# Mutating a minibinder against a predicted esterase

The target is a predicted esterase from the Terrabacteria group, or possibly one domain of it.

Target sequence: MEMMSYFMEEVYRGSNPGYGSGDLIIATYGARGDRYAYGTYHEVMEDPENLPTGHRGFKEEVMASMRAELESAEAYEPCGVDFLDSLFRESDSKRAEAMRKALEFMETR

Starting binder: MITLYYVVKKFGDNLDVRIFVLDDDGNSSFRWRIVRSDRNGTIDVVLLLDDGDRRVRVRIVVRDGEVTARIV

Here is the predicted structure of the unmutated complex.
């Protein structure tokens, strides 16, 4: 039963990457330690069952989600509301940096 | 009072949901989610305001490629 083998082990923490409102965490889990989850500390370590598909799963799925985040952040499309565009453009810049570093780490796994 | 703003970008088979919350004192938080456009479902996102203590739960509903979000 997956719940009985469900154990989150933090294996990466991005120092102040600006990913949401906290550090980017990557953890491993599963009976064979071959599944990954990423997000904020709360999302990964305290509430991992709320993570959507791609933010947790096998390496290939998780990296595909990280690549999608990176690609979207690098191609920011304005929504047309100036103060939101200013905030999201800045936050997407930090998101892109965080995803580049996370992908670098994931390639060593 | 906490105000929720969200913007959705369609990107291939994915939806990039960008969320920003702001209170009357200027405390804020932001978060993103990449979700599949072809999968209906509900996802909660917990944002930690930059005052360090308050949590805001935002419920994202994906239905037939459309996204709605609200504070819950």
């Amino acid at each position: 039963m997956e719940m009985m083998s469900y154990f989150m082990e933090e294996v990466y923490r991005g120092s102040n990457p600006g990913y949401g409102s906290g550090d980017l965490i990557i953890a491993t889990y599963g009976a064979r330690g071959d599944r990954y989850a990423y997000g904020t500390y709360h999302e990964v370590m305290e509430d991992p069952e709320n993570l959507p598909t791609g933010h947790r799963g096998f390496k290939e799925e998780v990296m595909a989600s990280m690549r999608a985040e990176l690609e979207s952040a690098e191609a920011y499309e304005p929504c047309g509301v100036d103060f939101l565009d200013s905030l999201f453009r800045e936050s997407d810049s930090k998101r892109a940096e965080a995803m580049r570093k996370a992908l670098e780490f994931m390639e060593t796994r | 009072m906490i105000t929720l703003y969200y913007v959705v970008k369609k990107f291939g088979d994915n939806l990039d949901v960008r969320i920003f919350v702001l209170d009357d004192d200027g405390n804020s938080s932001f978060r993103w989610r990449i979700v599949r456009s072809d999968r209906n479902g509900t996802i909660d996102v917990v944002l930690l305001l930059d005052d360090g203590d308050r949590r805001v739960r935002v419920r994202i509903v994906v239905r037939d490629g459309e996204v709605t979000a609200r504070i819950v």

All structures described here, and every gain or loss in binding, are computed estimates rather than measurements.

Trial 1. The binder receives Arg36→Gln + Ile71→Leu, at two strand positions that have no lasting contact with the target. Engagement of the target by this variant is predicted to intensify, and it becomes the baseline. Neither new side chain makes a steady contact, so the interface does not explain the gain.

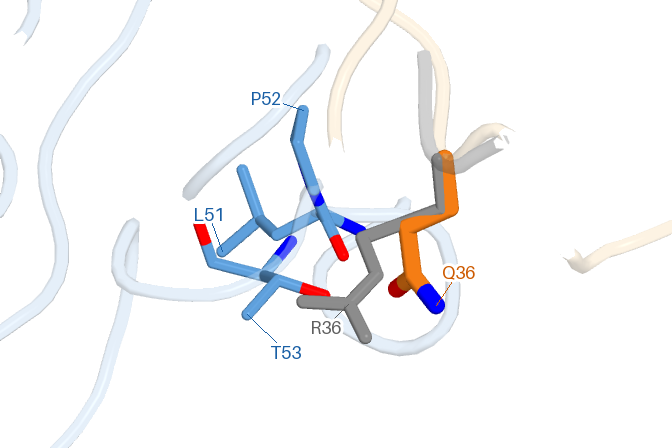
Arg36→Gln near the target's Leu51, Pro52 and Thr53, with the old side chain gray, the new one orange and target residues blue. These views use one predicted model apiece and draw its polar contacts as dashes; the description keeps to bonds found in a majority of the models.

Trial 2. The mutations are Lys9→Phe + Asp13→Leu + Ile34→Tyr. Lys9 hydrogen-bonds to the backbone of the target's Ser72 and Ala75 and lies against its Glu77; Ile34 touches target Glu69, and Asp13 is free. For predicted binding, the combination is strongly detrimental, and the baseline stands. Phe9 still meets Glu77, Tyr34 reaches Ser72 as well as Glu69, and Leu13 stays free. A phenyl ring cannot replace the lysine's hydrogen bonds, which may account for part of the loss.

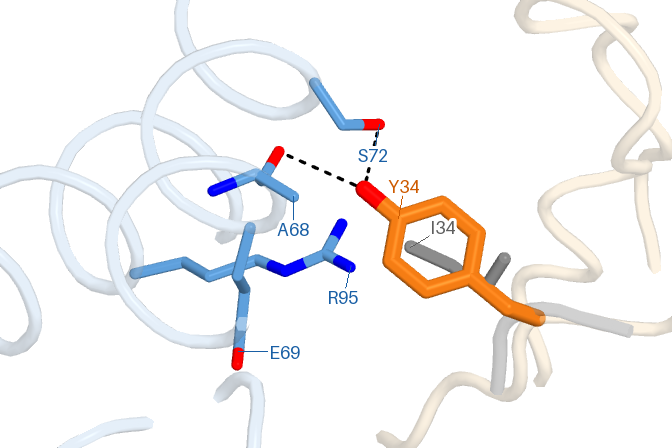
Ile34→Tyr beside the target's Ala68, Glu69, Ser72 and Arg95.

Trial 3. Asn14→Arg + Gln36→Asn + Arg39→Lys alters binder residues that have no steady hold on the target. With this set, modelled binding suffers badly, and it is discarded. The new residues find no partners either, but the binder shifts, parting its Phe30 from target Ser91 and its Trp32 from target Arg95. The harm appears to be indirect.

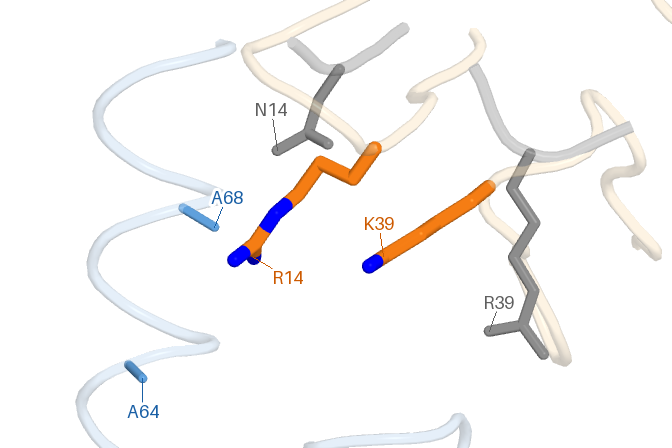
Asn14→Arg + Arg39→Lys, shown with the target's Ala64 and Ala68.

Trial 4. The binder takes Trp32→Gln + Gly41→Arg. Trp32 rests on the target's Tyr19, Gly20 and Arg95, while Gly41 makes no contact. Computed engagement wanes sharply, leaving the baseline in place. Gln32 retains only Arg95, and Arg41 hydrogen-bonds to target Thr53. Losing touch with Tyr19 and Gly20 may be the cost, although the two mutations cannot be judged separately.

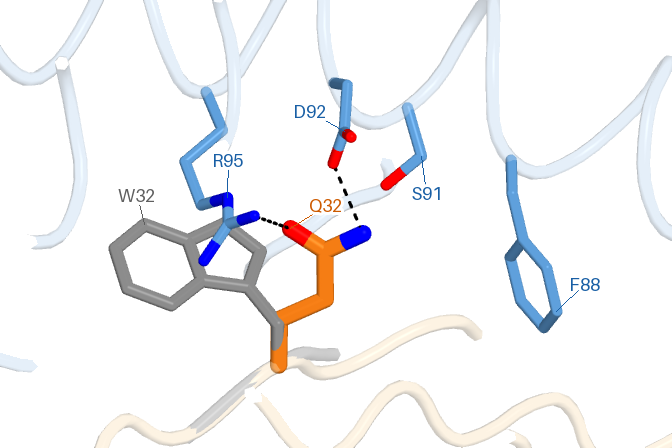
Trp32→Gln with the target's Phe88, Ser91, Asp92 and Arg95.

Trial 5. The mutations are Asp13→Leu + Phe20→Met + Arg31→Tyr. In the baseline, Asp13 is free, Phe20 leans on target Leu87, and Arg31 only grazes target Gly20 and Ser21. For binding to the target, the set is predicted to be highly detrimental, and it is dropped. The variant cannot be placed reliably on the target, so there are no new contacts from which to infer a cause.

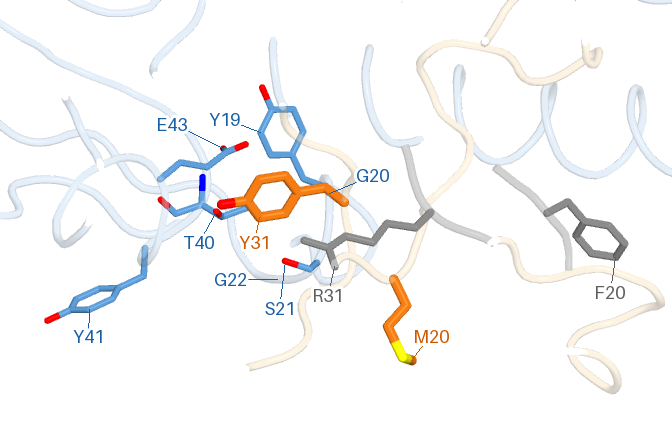
Arg31→Tyr + Phe20→Met, overlaid on the baseline pose, with target residues including Tyr19, Gly20, Ser21 and Glu43.

Trial 6. Ile34→Thr + Gly41→Arg replaces an isoleucine that touches target Glu69 and a glycine that touches nothing. Predicted binding suffers, and the baseline is kept. Thr34 meets the target's Pro52 and hydrogen-bonds to its Arg95, while Arg41 lies against and hydrogen-bonds to target Asn50. The binder shifts and picks up further contacts, including one from its Asn14 to target Thr53. These apparent gains leave the decline unexplained.

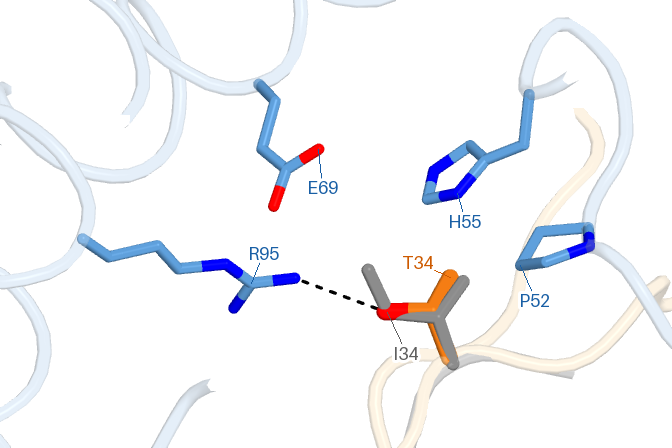
Ile34→Thr among the target's Pro52, His55, Glu69 and Arg95.

Trial 7. The binder receives Ile34→Thr + Glu66→Asp. Ile34 again starts against target Glu69, and Glu66 has no steady partner. Engagement by the variant is expected to wane, so neither mutation is retained. Thr34 once more exchanges Glu69 for the target's Pro52 and Arg95, Asp66 remains free, and binder Trp32 moves from target Gly20 to Gly18. The threonine's hydrogen bond to Arg95 seems insufficient to improve this baseline.

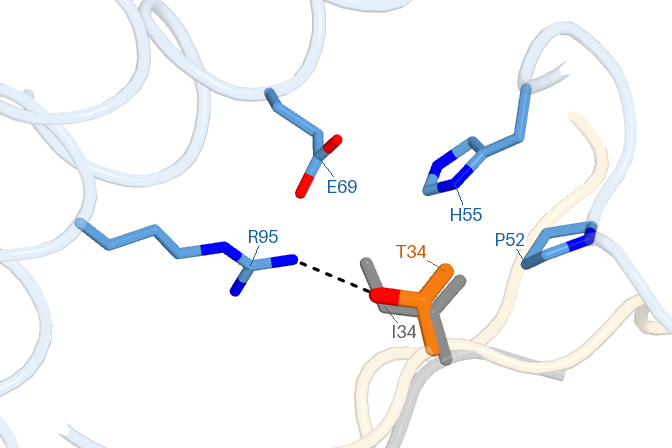
Ile34→Thr, drawn with target residues Pro52, His55, Glu69 and Arg95.

Trial 8. The mutations are Phe11→Tyr + Arg18→Trp. Phe11 touches target Ser72; Arg18 lies on target Phe88 and forms a salt bridge with Asp92, close to the target's own positive Arg95. For modelled binding, the pair is severely detrimental and is set aside. Tyr11 extends to the target's Ala68 and Glu69, and Trp18 covers its Tyr76, Phe88 and Asp92. Binder Lys9 now pairs with Asp92, but the broader aromatic packing probably does not repay the loss of the charge at position 18.

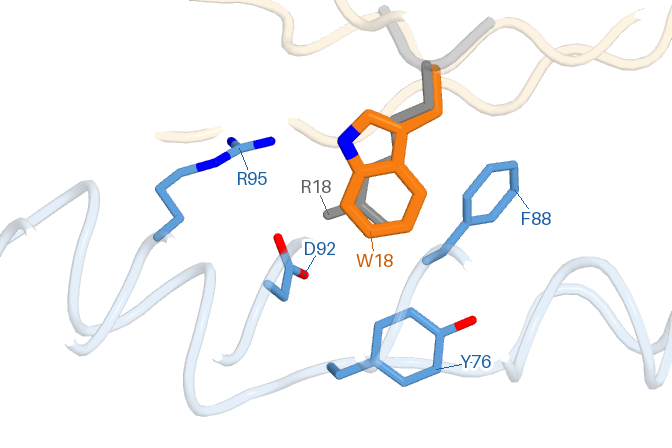
Arg18→Trp beside the target's Tyr76, Phe88, Asp92 and Arg95.

Trial 9. The binder takes Arg18→Lys + Ile34→Thr + Gly41→Arg. Arg18 engages the target's Phe88 and Asp92, Ile34 touches its Glu69, and Gly41 is free. With these mutations, predicted binding improves, and all three enter the baseline. Lys18 preserves the Phe88 contact and the Asp92 salt bridge, Thr34 meets target Pro52 and Arg95, and Arg41 hydrogen-bonds to the backbone of target Asn50. Only Lys18 distinguishes this variant from that of trial 6, so it makes the difference in this setting. Its smaller charged group may fit more easily between Asp92 and Arg95, though it too sits near the like charge.

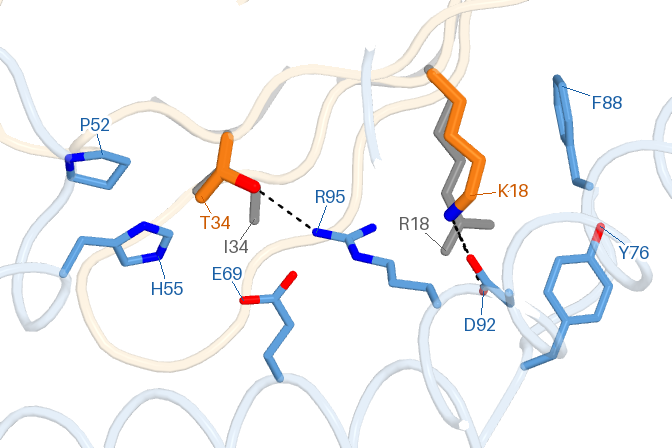
Arg18→Lys + Ile34→Thr with target residues including Pro52, Glu69, Phe88, Asp92 and Arg95.

Trial 10. Arg39→Gln + Arg41→Gln replaces two binder arginines that now both hydrogen-bond to target Asn50. Computed engagement falls steeply, and the arginines stay. Gln39 bonds to target Thr53 instead, and Gln41 merely brushes Pro52 and Thr53. The binder shifts, and its Asp13 and Asn14 lose Thr53. The long arginine side chains plausibly hold this edge of the binder in register with the target loop.

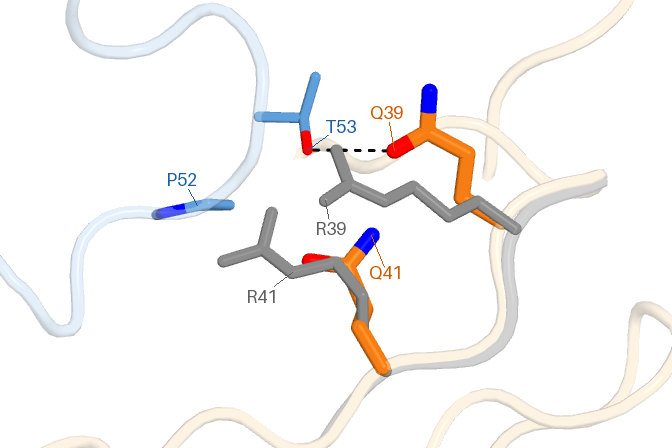
Arg39→Gln + Arg41→Gln near the target's Pro52 and Thr53.

Trial 11. The mutations are Phe11→Leu + Lys18→His. Phe11 lies on the target's Glu69 and Ser72, and Lys18 touches its Phe88 and pairs with its Asp92. For binding, the pair is predicted to be detrimental, and the baseline holds. Leu11 touches Ala68 and Glu69 but not Ser72, while His18 keeps Phe88 without the salt bridge. Histidine is shorter than lysine and mostly uncharged, which likely makes it a poorer partner for Asp92.

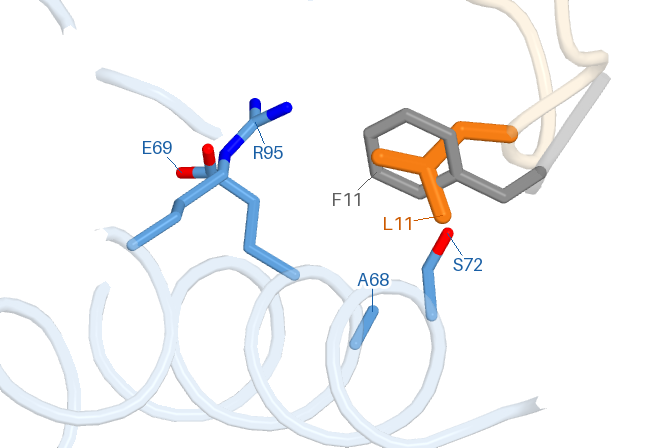
Phe11→Leu with the target's Ala68, Glu69, Ser72 and Arg95.

Trial 12. The binder receives Lys10→Glu + Trp32→Gln. Lys10 has no steady contact, whereas Trp32 rests on the target's Tyr19, Gly20 and Arg95. Engagement by this variant is predicted to intensify, and it becomes the baseline. Glu10 stays free; Gln32 touches Tyr19 and Arg95, and its backbone hydrogen-bonds to that of Tyr19. Binder Phe30 takes up Gly20, and Thr34 gains target His55 while losing its bond to Arg95. In trial 4, on a different background, the same glutamine lost Tyr19. The smaller residue may let the backbones meet only in a suitable context, and a contribution from Glu10 cannot be excluded.

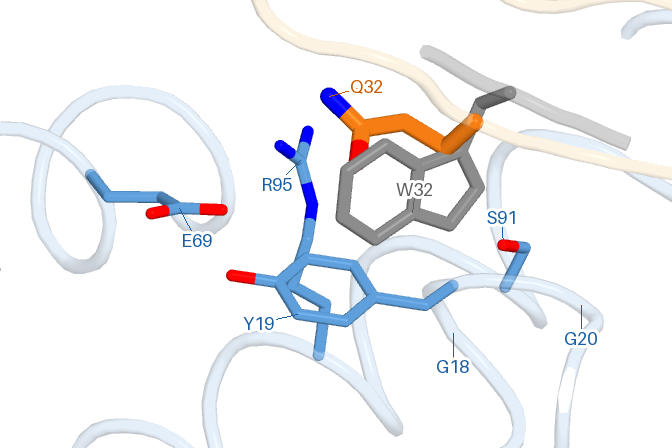
Trp32→Gln among target residues including Gly18, Tyr19, Gly20 and Arg95.

Trial 13. The mutations are Lys9→Tyr + Lys18→Arg + Phe20→Leu. On the target, Lys9 hydrogen-bonds to Ser72 and Ala75, Lys18 pairs with Asp92, and Phe20 nestles among Phe83, Leu84, Leu87 and Phe88. Modelled binding suffers greatly, and the set is rejected. Tyr9 bonds instead to the backbone of target Glu77 and Cys79, Arg18 keeps the salt bridge, and Leu20 reaches only Leu87 and Phe88. The pose moves, drawing binder Phe11 off target Ala68 and Glu69. Displaced hydrogen bonds and thinner hydrophobic packing could both contribute.

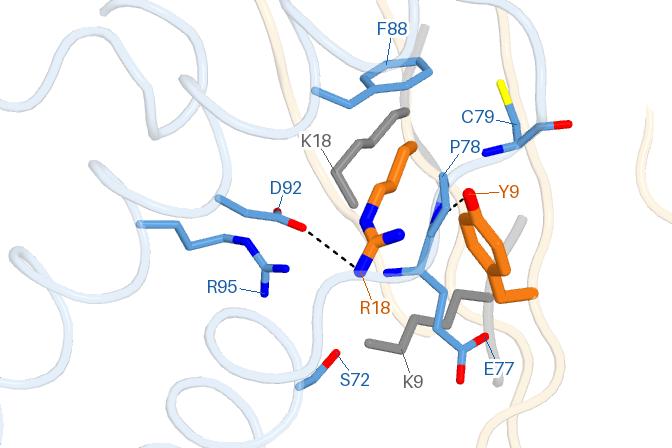
Lys18→Arg + Lys9→Tyr with target residues including Ser72, Glu77, Cys79, Phe88 and Asp92.

Trial 14. Lys9→Arg + Lys18→Phe changes the binder lysine that holds target Ser72, Ala75 and Glu77, and the one that engages target Phe88 and Asp92. For computed binding, this is strongly detrimental, and both lysines remain. Phe18 touches only Phe88. Arg9 abandons the lysine's partners to pair with Asp92, near the like charge of target Arg95. A salt bridge supplied from position 9 apparently cannot substitute for two lysines with separate roles.

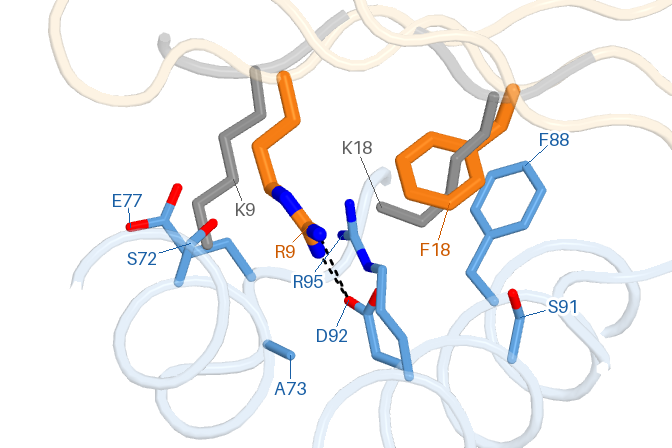
Lys9→Arg + Lys18→Phe with target residues including Ser72, Glu77, Phe88, Asp92 and Arg95.

Trial 15. The binder takes Asp16→Glu + Arg33→Ser. Asp16 forms a salt bridge with target Arg95, close to the negative Asp92, and Arg33 forms one with target Glu43. Predicted engagement wanes markedly, so the baseline is unchanged. Glu16 keeps Arg95 and adds a hydrogen bond to target Ser72, but Ser33 has no steady partner. Binder Phe30 and Gln32 also release target Gly20 and Tyr19, suggesting that the Glu43 salt bridge may steady this whole strand.

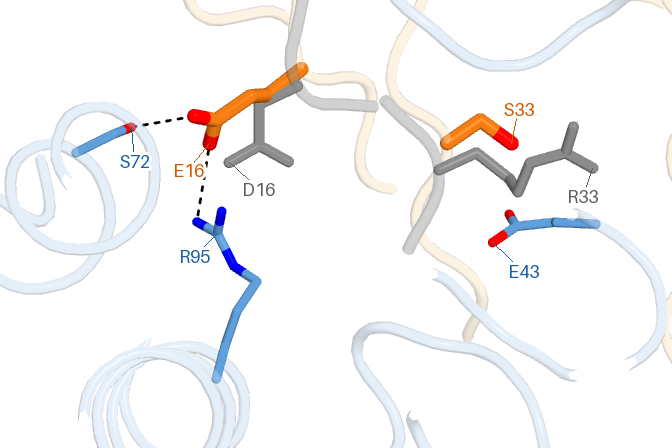
Asp16→Glu + Arg33→Ser with the target's Glu43, Ser72 and Arg95.

Trial 16. The mutations are Phe20→Glu + Val35→Met. Phe20 sits among the target's Phe83, Leu84, Leu87 and Phe88, and Val35 just skims its Pro52. Binding is expected to suffer, and the pair is not adopted. Met35 is equally peripheral, while Glu20 retains the leucines but loses both phenylalanines. The backbone bond from binder Gln32 to target Tyr19 also disappears. A carboxylate is probably ill suited to so nonpolar a patch.

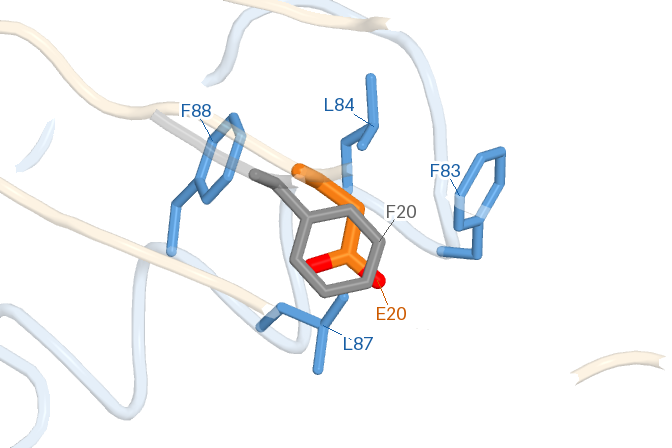
Phe20→Glu against the target's Phe83, Leu84, Leu87 and Phe88.

Trial 17. The binder receives Phe11→Tyr + Asp13→Leu + Lys18→Leu. On the target, Phe11 covers Ala68, Glu69 and Ser72, Asp13 touches Thr53, and Lys18 engages Phe88 and Asp92. For predicted binding, the set is highly detrimental, and the baseline stands. Tyr11 adds hydrogen bonds to target His55 and Glu69, and Leu13 keeps Thr53, but Leu18 holds only Phe88. Binder Lys9 turns toward Asp92, giving up the target's Ala75 and Glu77. As in trial 14, removing the charge at position 18 seems to draw residue 9 away from its usual partners.

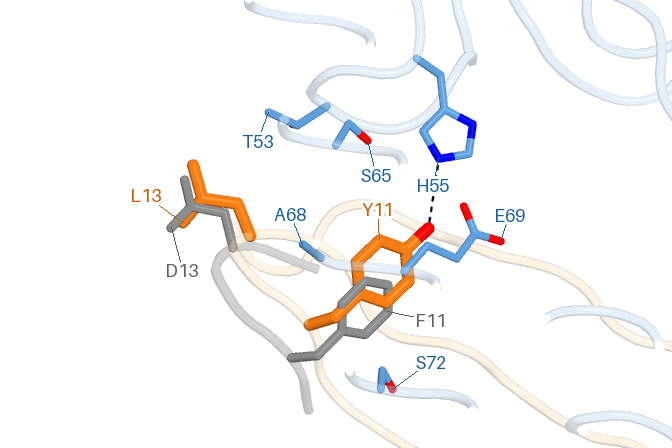
Phe11→Tyr + Asp13→Leu with target residues including Thr53, His55, Ala68, Glu69 and Ser72.

The best design overall is that of trial 12, predicted to bind far better than the starting binder and with a confidently modelled interface. It carries Lys10→Glu + Arg18→Lys + Trp32→Gln + Ile34→Thr + Arg36→Gln + Gly41→Arg + Ile71→Leu.

Final binder: MITLYYVVKEFGDNLDVKIFVLDDDGNSSFRQRTVQSDRNRTIDVVLLLDDGDRRVRVRIVVRDGEVTARLV

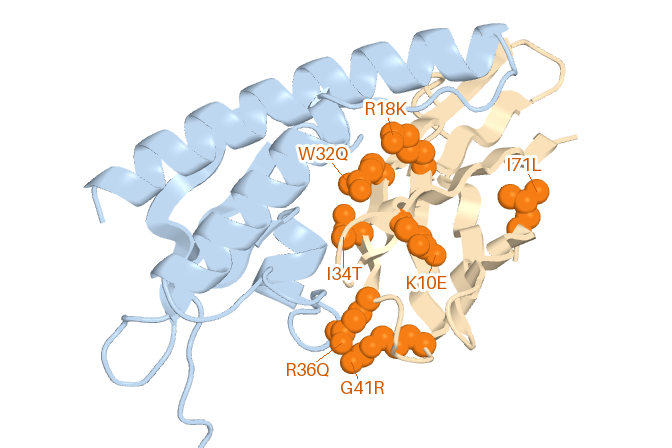
The final complex, with the target pale blue, the binder pale orange and the side chains that differ from the start as orange spheres.

The predictions favor an aromatic and nonpolar center: binder Tyr5, Val7, Phe20 and Phe30 together cover the target's Cys79, Phe83, Leu84, Leu87 and Phe88, with Phe11 alongside on its Ala68, Glu69 and Ser72. Around this they favor well-placed charges, namely Lys9 hydrogen-bonding to target Ser72 and Ala75, Lys18 pairing with target Asp92, Asp16 with target Arg95, and Arg33 with target Glu43. At the edges, polar side chains suit the target's loop from Asn50 to Thr53, which the binder meets with Asp13, Asn14, Thr34, Gln36 and Arg41. Gln32 is favored where its backbone can bond to target Tyr19.

The predictions disfavor variants that put an uncharged residue at binder position 18, replace Lys9 or Phe20, or remove the arginine at 33 or those at 39 and 41. Because these mutations came in combinations, their individual costs remain inferences, and extra contacts elsewhere do not appear to make up for them.